# Minibinder variants against a peptidase C39-like domain-containing protein

Target sequence: MERTYSLIHPDLLTITEGERTWRGADQEWFGDEWQRKAGCAPTAAAMLVSYLAQTRPPCRPLYPSGSWERMDVTALMDELWAHVTPGKKGVNTLHLFTKGFAGFAAQKGVQISLRTLDIPRFKLARPTVDQCAAFLRSALEADSPVAWLNLHSGEAKGLDDWHWVTVIGLEEHSDGPLLCTVLDGGREITADFRLWFRTTKLGGGLVAPAGG

Starting binder, 93 residues: SREFDRNMARNERLLQELIRQLRGSGHPSAQATVRAARAALAAQAAGDFAGLSRAMRQVYEALDGLANDDRFEDSVDLLDEIEDNFLEIERQH

Predicted complex (target, then binder):
């Protein structure tokens, strides 16, 4: 049996510049070379912020314009860079992401909680894949995008190592794959989360705004 | 079985080596890992498999600050080996 979950308004995450469109933001839009190389976490944070600002009235102060123009989304990415700032190893923990995000939200006067599910390097410390599926499902049912930290892609295709992406959809199959629709580099791709979970050597984790 | 006994003896040797590698570190996660590894050895010596399994999980829970830290690369490699061996022990038990 197949079950599908998605954001209520996934089309809101279409970013425009004239006639050109992207699905989600692209970290290559940063002006500085280091920002373009390391900027996946603030880019994912910008997707969370912009979606929440448009879909949850109390979150509007996070991004008051609510603009989907590339120039305005890039300015939001630069603002989030100041809070979710990569170090030498990038933003390589969920704590670095959530601390930065919370600081940004507090500066905007918005109270928002983030849920996390750590998927550590070592299997003895990991949740089950069913707990990960439940986290993804419940977040999407609450109309929350999910930031996904991938420290090692394993056998999963389409993912970059040491990288943050934004999950906007989930397809569950009985005894089959667990497919995530993700935004990465201005594109929408499909990634097999179950395969990633089984084969990743370094893990990562999941971050989602709490429901409503 | 003989394989289970060999894997248990290996677990002891690898945990002792882990402690030797980490015991001089001032890093809080390394200190926590050493404490958990010692608890695992004590449970193993007592024949307390449930206690061993809990202590082994504590070893890996304590690692949160070390797993991607290049200063501890040798200990992290050892922890990969310990994990593989212990997952086999749990399957056999």
């Amino acid at each position: 049996m197949e079950r599908t979950y998605s954001l209520i308004h996934p089309d809101l995450l279409t970013i425009t510049e004239g006639e050109r469109t992207w699905r989600g933001a692209d970290q290559e839009w940063f002006g500085d070379e280091w920002q373009r190389k390391a900027g996946c976490a603030p880019t994912a944070a910008a997707m969370l912020v912009s979606y929440l600002a448009q879909t949850r009235p109390p979150c509007r102060p996070l991004y008051p314009s609510g603009s989907w123009e590339r120039m305005d989304v890039t300015a939001l990415m630069d603002e989030l860079w100041a809070h979710v700032t990569p170090g030498k190893k990038g933003v390589n923990t969920l704590h670095l992401f959530t601390k930065g995000f919370a600081g940004f939200a507090a500066q905007k006067g918005v109270q928002i909680s983030l849920r996390t599910l750590d998927i550590p390097r070592f299997k003895l410390a990991r949740p089950t894949v069913d707990q990960c599926a439940a986290f993804l499902r419940s977040a999407l049912e609450a109309d929350s995008p999910v930031a996904w930290l991938n420290l090692h892609s394993g056998e999963a295709k389409g993912l970059d190592d040491w990288h943050w992406v934004t999950v906007i959809g989930l397809e569950e199959h009985s005894d089959g794959p667990l497919l995530c629709t993700v935004l990465d580099g201005g594109r929408e791709i499909t990634a097999d989360f179950r395969l990633w979970f089984r084969t990743t050597k370094l893990g990562g984790g999941l971050v989602a705004p709490a429901g409503g | 079985s003989r394989e289970f006994d060999r894997n248990m003896a290996r677990n002891e040797r690898l945990l002792q080596e882990l402690i030797r590698q980490l015991r001089g570190s001032g890093h809080p996660s390394a200190q926590a890992t050493v404490r958990a590894a010692r608890a695992a050895l004590a449970a193993q010596a007592a024949g307390d498999f449930a206690g061993l399994s809990r202590a082994m999980r504590q070893v890996y829970e304590a690692l949160d600050g070390l797993a991607n830290d290049d200063r501890f690369e040798d200990s992290v490699d050892l922890l990969d080996e310990i994990e593989d061996n212990f997952l086999e022990i749990e399957r056999q038990h």

The site centres on target Arg121, Phe122, Lys123 and Leu124, where a loop runs into a helix and positive charges alternate with hydrophobic side chains. Binder helices 3 and 4 face this stretch, and the loop between them reaches target Lys89.

All structures and effects here come from computation, not from experiment. Each mutant is built on the template, the best design so far, and compared with it. Residues belong to the binder unless marked as the target's.

## Helices 3 and 4

Q: What does Tyr60Phe/Val76Leu/Glu83Tyr do to the starting binder?

A: Predicted affinity falls. In the template, Tyr60 rests on target Phe122 and Leu124, Val76 meets target Arg121, and Glu83 hydrogen-bonds to the backbone of target Lys123 and Leu124. The mutant cannot be placed reliably, and no single substitution can be blamed.

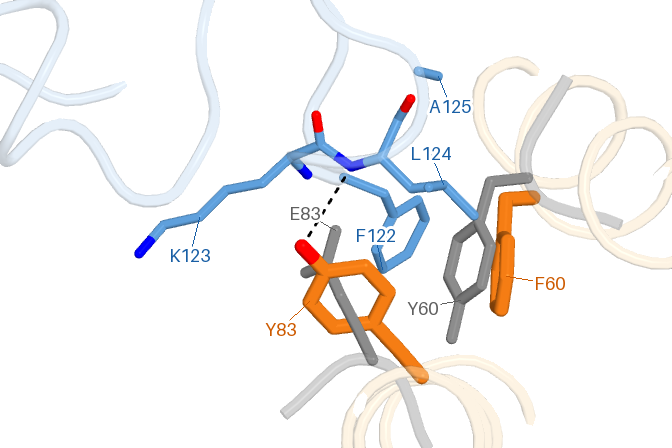
Glu83Tyr and Tyr60Phe, with old side chains gray, new ones orange, and target Phe122 to Ala125 blue. Only one of the repeated predictions is pictured each time, with dashes for its possible hydrogen bonds; only those that persist from model to model count as bonds in the text.

Q: How does Val76Trp fare?

A: Predicted affinity rises, and Trp76 enters the template. Valine lay against target Arg121, whereas tryptophan lies against target Phe122, suggesting a useful contact between aromatic rings.

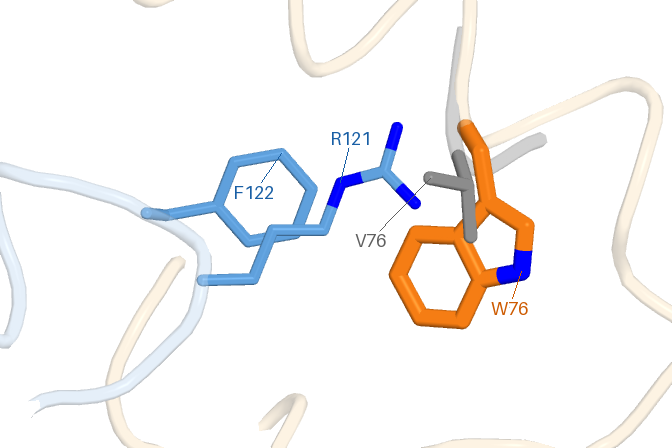
Val76Trp beside target Arg121 and Phe122.

Q: What happens with Glu83Asp?

A: Predicted affinity falls sharply, and no dependable complex emerges. Aspartate keeps the charge but is one carbon shorter, so in this template it may struggle to reach the backbone of target Lys123 and Leu124.

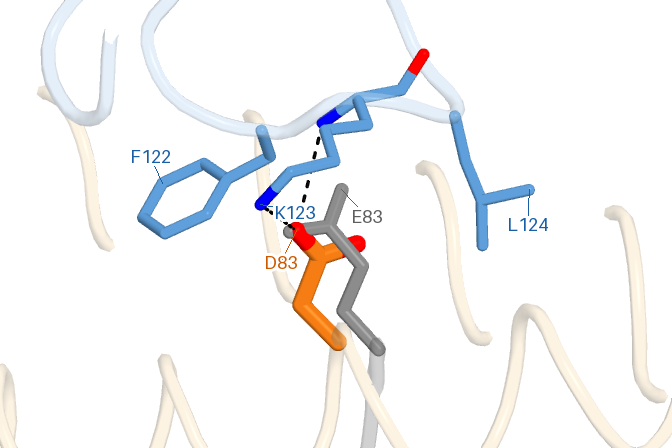
Glu83Asp beside target Phe122, Lys123 and Leu124.

Q: What follows from Met56Lys/Arg57Leu/Tyr60Phe on helix 3?

A: The mutant loses predicted affinity. Leu57 and Phe60 keep their predecessors' partners, but Lys56 gives up methionine's faint contact with target Leu124. Elsewhere, Trp76 gains target Arg121 and Leu87 loses target Lys123. These shifts single out no cause.

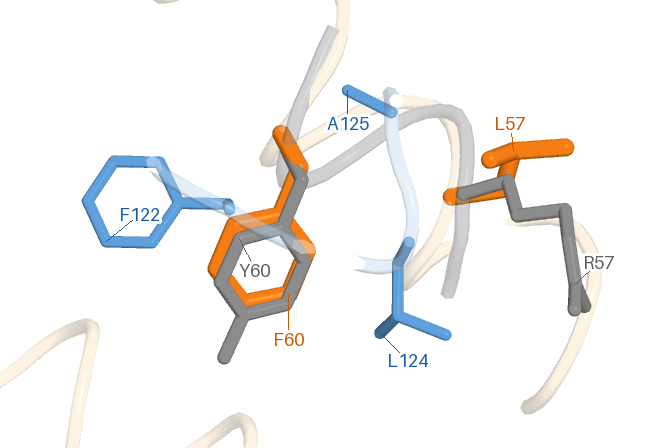
Tyr60Phe and Arg57Leu near target Phe122, Leu124 and Ala125.

Q: What about Tyr60Pro/Glu90Arg?

A: There is a large fall in predicted affinity, with no trustworthy placement. Proline removes the ring that met target Phe122 and Leu124 and may distort helix 3. The charge reversal at position 90, which grazed target Leu124, could also contribute.

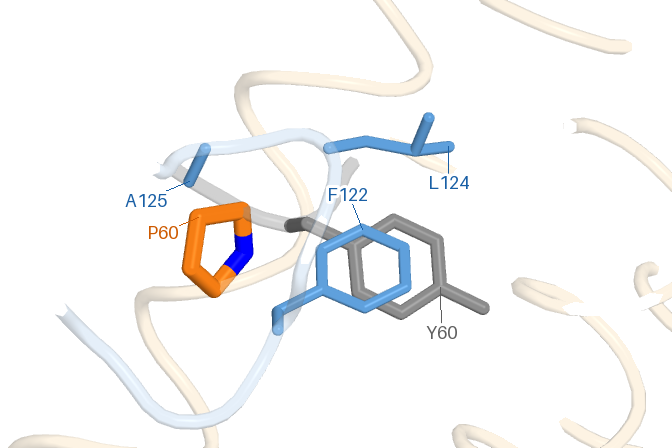
Tyr60Pro near target Phe122, Leu124 and Ala125.

## Along helix 4

Q: How does Asp80Tyr/Glu83Asp/Leu87Tyr compare with the template?

A: Predicted affinity falls steeply, leaving the binding arrangement uncertain. The substitutions remove the acid paired with target Arg121, shorten the one bonded to the target backbone, and enlarge a side chain against target Lys123 and Leu124. Any of these might be costly.

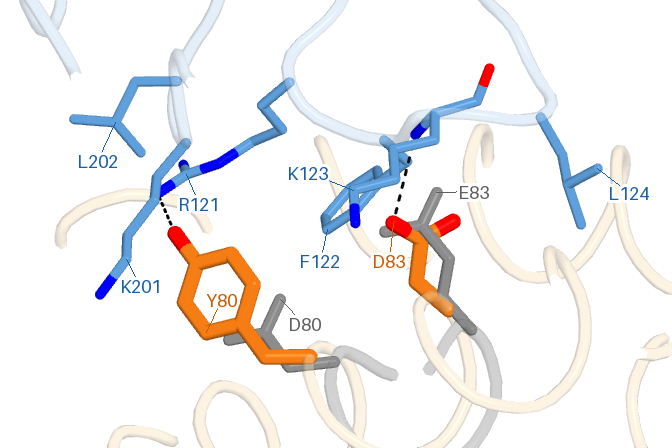
Glu83Asp and Asp80Tyr facing target Arg121 to Leu124.

Q: What does Leu87Asp do?

A: It sends predicted affinity far down, and the binder finds no convincing position. Leu87 sat against target Lys123 and Leu124. A short, charged aspartate probably covers their hydrocarbon parts poorly, despite the lysine's positive tip.

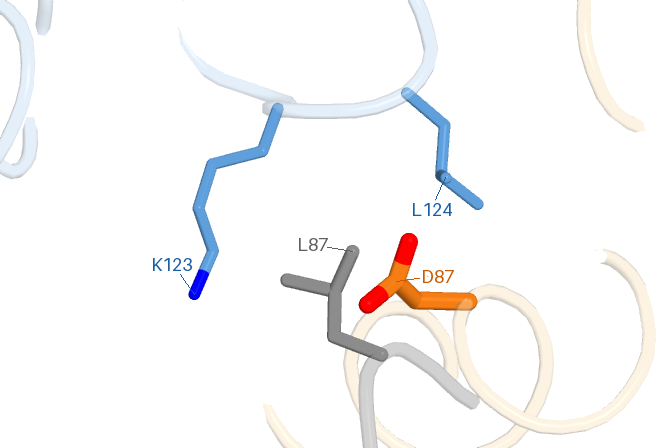
Leu87Asp beside target Lys123 and Leu124.

Q: And Glu90Tyr?

A: Predicted affinity falls a long way. Glu90 only brushed target Leu124, and the mutant gives no reliable complex, so the contacts leave this loss unexplained.

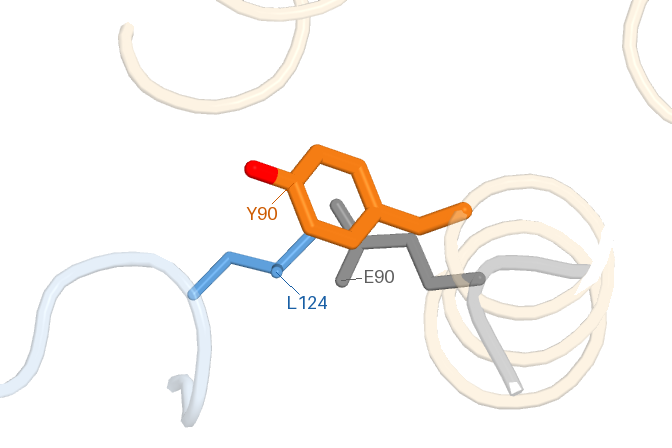
Glu90Tyr near target Leu124.

## Around target Phe122

Q: What is the effect of Tyr60Ala?

A: Predicted affinity rises sharply, and Ala60 is carried forward. Position 60 trades target Phe122 for target Ala125 while keeping target Leu124. Asp64 now meets target Pro120, and target Arg121 gains a contact with Trp76 and a salt bridge with Asp77. Removing the bulky ring may let both helices settle more closely.

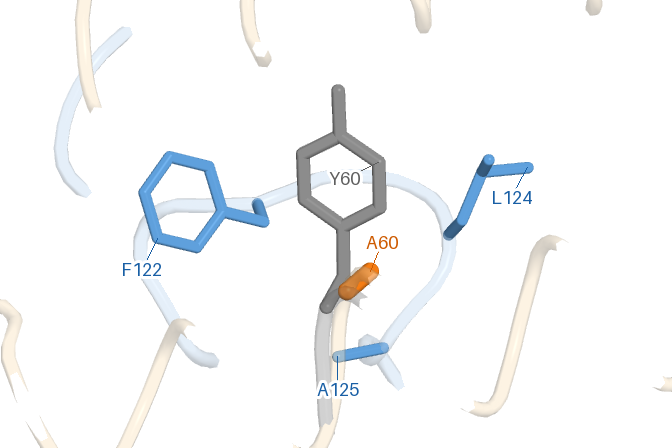
Tyr60Ala near target Phe122, Leu124 and Ala125.

Q: How does Leu63Gly/Ala67Val fare?

A: Predicted affinity falls. Val67 engages target Arg121 and Phe122, where alanine only skimmed the latter, but Gly63 loses most of leucine's contact with that ring. Trp76 also loses both target partners, and Ala60 loses target Ala125.

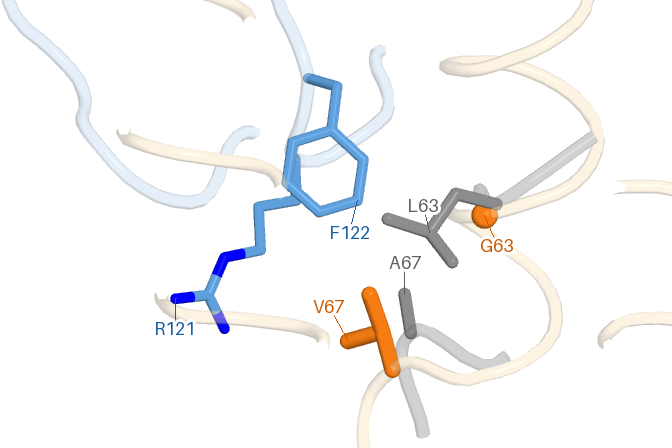
Ala67Val and Leu63Gly beside target Arg121 and Phe122.

Q: What does Leu63Gly do alone?

A: It also lowers predicted affinity. Target Phe122 loses Trp76 and most of its contact with position 63, probably leaving it less buried. Asp64 gains a hydrogen bond to the backbone of target Arg121, but the links from Asn68 to target Asn92 and from Asp70 to target Lys89 disappear.

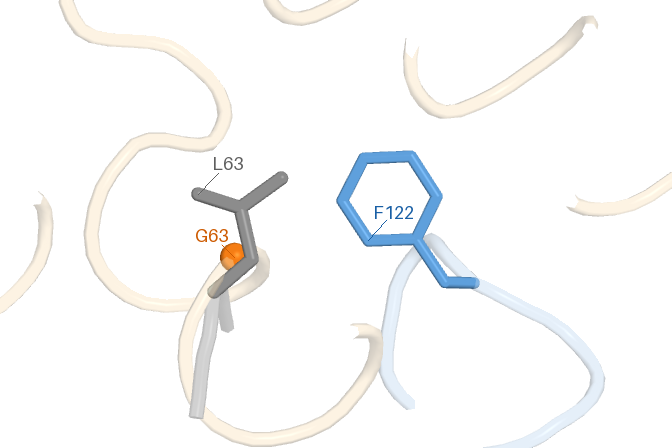
Leu63Gly beside target Phe122.

Q: What happens with Ala67Val/Trp76Val?

A: Predicted affinity rises, so both valines join the template. Val67 builds alanine's marginal contact into packing against target Arg121 and Phe122, and Val76 retains both partners. Ala60 swaps target Ala125 for target Phe122, while Asp84 loses its salt bridge with target Lys123. Two medium side chains may fit better here than one small and one large.

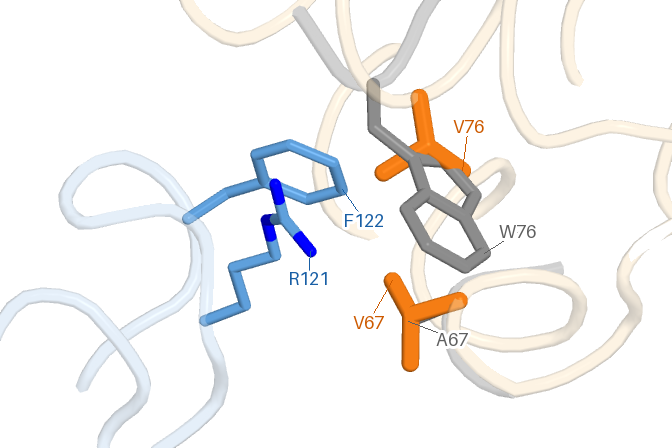
Trp76Val and Ala67Val beside target Arg121 and Phe122.

Q: What about Leu63Gly/Asp77Phe/Glu83Asp?

A: Together they raise predicted affinity and become part of the template. Gly63 hardly reaches target Phe122, Phe77 replaces a salt bridge to target Arg121 with a glancing contact, and Ala60 shifts back to target Ala125. Asp83 stops packing against target Leu124 but keeps both backbone hydrogen bonds. The contacts do not explain the gain. Two of these substitutions were harmful alone in earlier templates, so context appears to matter.

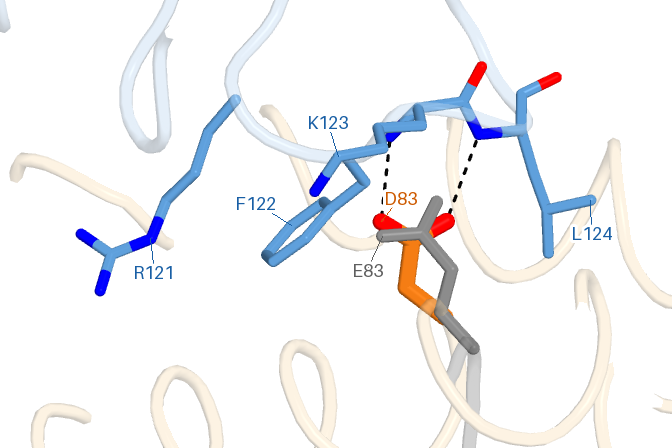
Glu83Asp facing target Arg121 to Leu124.

## Target Arg121 to Ala125

Q: How does Asp80His compare with the template?

A: Predicted affinity falls. Histidine lies against target Arg121 and Phe122, but apparently cannot make up for aspartate's salt bridge to the arginine. Val76 also loses that arginine, and Asn68 loses its backbone hydrogen bond to target Lys89.

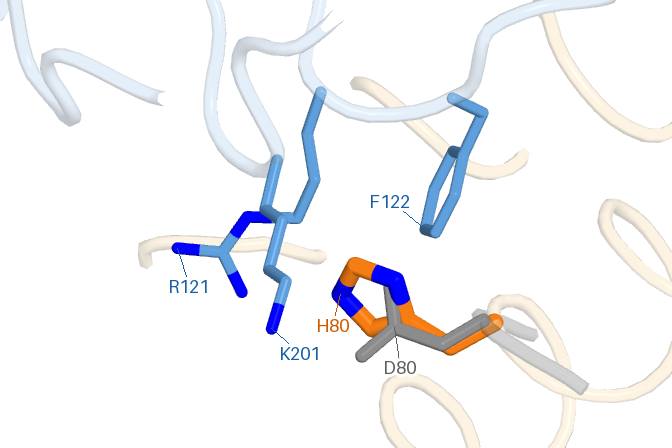
Asp80His near target Arg121, Phe122 and Lys201.

Q: What follows from Ala60Trp?

A: The fall in predicted affinity is large. Tryptophan adds target Phe122 to alanine's contacts, but Arg57 loses target Leu124 and Asp64 comes near the like-charged target Asp118. As with tyrosine, bulk here may force a poorer seating of helix 3.

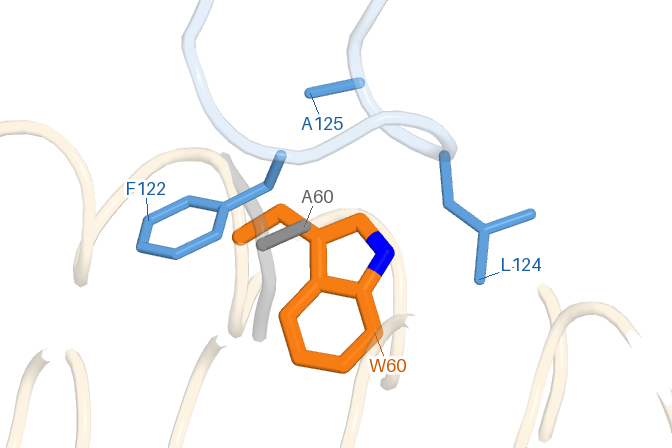
Ala60Trp near target Phe122, Leu124 and Ala125.

Q: What does Glu61Leu/Phe77Asn/Asp83Leu do?

A: Predicted affinity goes down. Position 61 still meets target Ala125, and position 77 remains peripheral. Leu83 touches target Phe122 and Leu124 but cannot make aspartate's hydrogen bonds, a plausible though not isolated cause. Phe86 also loses target Leu124.

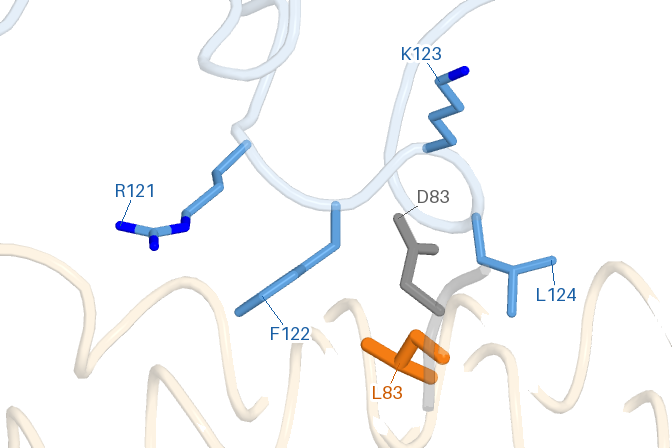
Asp83Leu facing target Arg121 to Leu124.

## The connecting loop and helix 4

Q: What is the effect of Asn68Ser/Val76Tyr/Phe86Trp?

A: Predicted affinity falls heavily. Asn68 hydrogen-bonded to target Lys89 and Asn92, while serine holds only the lysine. Tyr76 adds target Phe122 as Val67 loses both partners, which suggests crowding. Trp86 keeps target Leu124, Met56 gains it, and Arg57 exchanges packing for hydrogen bonds to the target backbone. Each substitution's share is unknown.

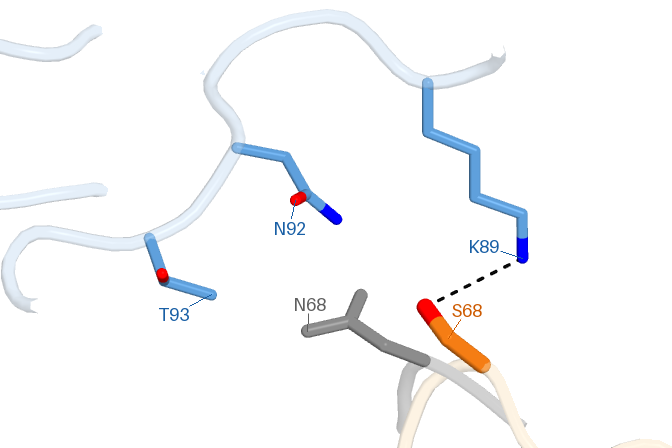
Asn68Ser near target Lys89, Asn92 and Thr93.

## The whole interface

The best design carries Tyr60Ala/Leu63Gly/Ala67Val/Asp77Phe/Glu83Asp, with position 76 back at valine. Its predicted affinity is far above that of the start, and its interface is modelled with confidence.

Final sequence: SREFDRNMARNERLLQELIRQLRGSGHPSAQATVRAARAALAAQAAGDFAGLSRAMRQVAEAGDGLVNDDRFEDSVFLLDEIDDNFLEIERQH

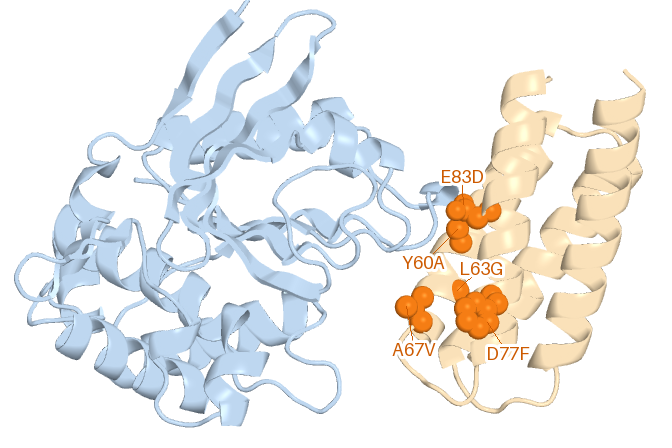
The final complex, with the target pale blue, the binder pale orange, and side chains that differ from the start as orange spheres.

The predictions favor hydrophobic cover for target Phe122 and Leu124, supplied by Val67, Leu79, Phe86 and Leu87, with Val76 against neighbouring target Arg121. At position 60 they prefer a small, helix-friendly alanine.

They also favor specific polar partners: Asp80 for target Arg121, an acid at 83 for the backbone of target Lys123 and Leu124, and Asn68 and Asp70 for the target loop around Lys89. The better acid length at 83, like the tolerance of glycine at 63, depends on the surrounding substitutions.

They argue against large aromatics at 60, histidine at 80, aspartate at 87 and tyrosine at 90. Proline at 60 and uncharged residues at 83 also look unfavorable, though they appear only in combinations.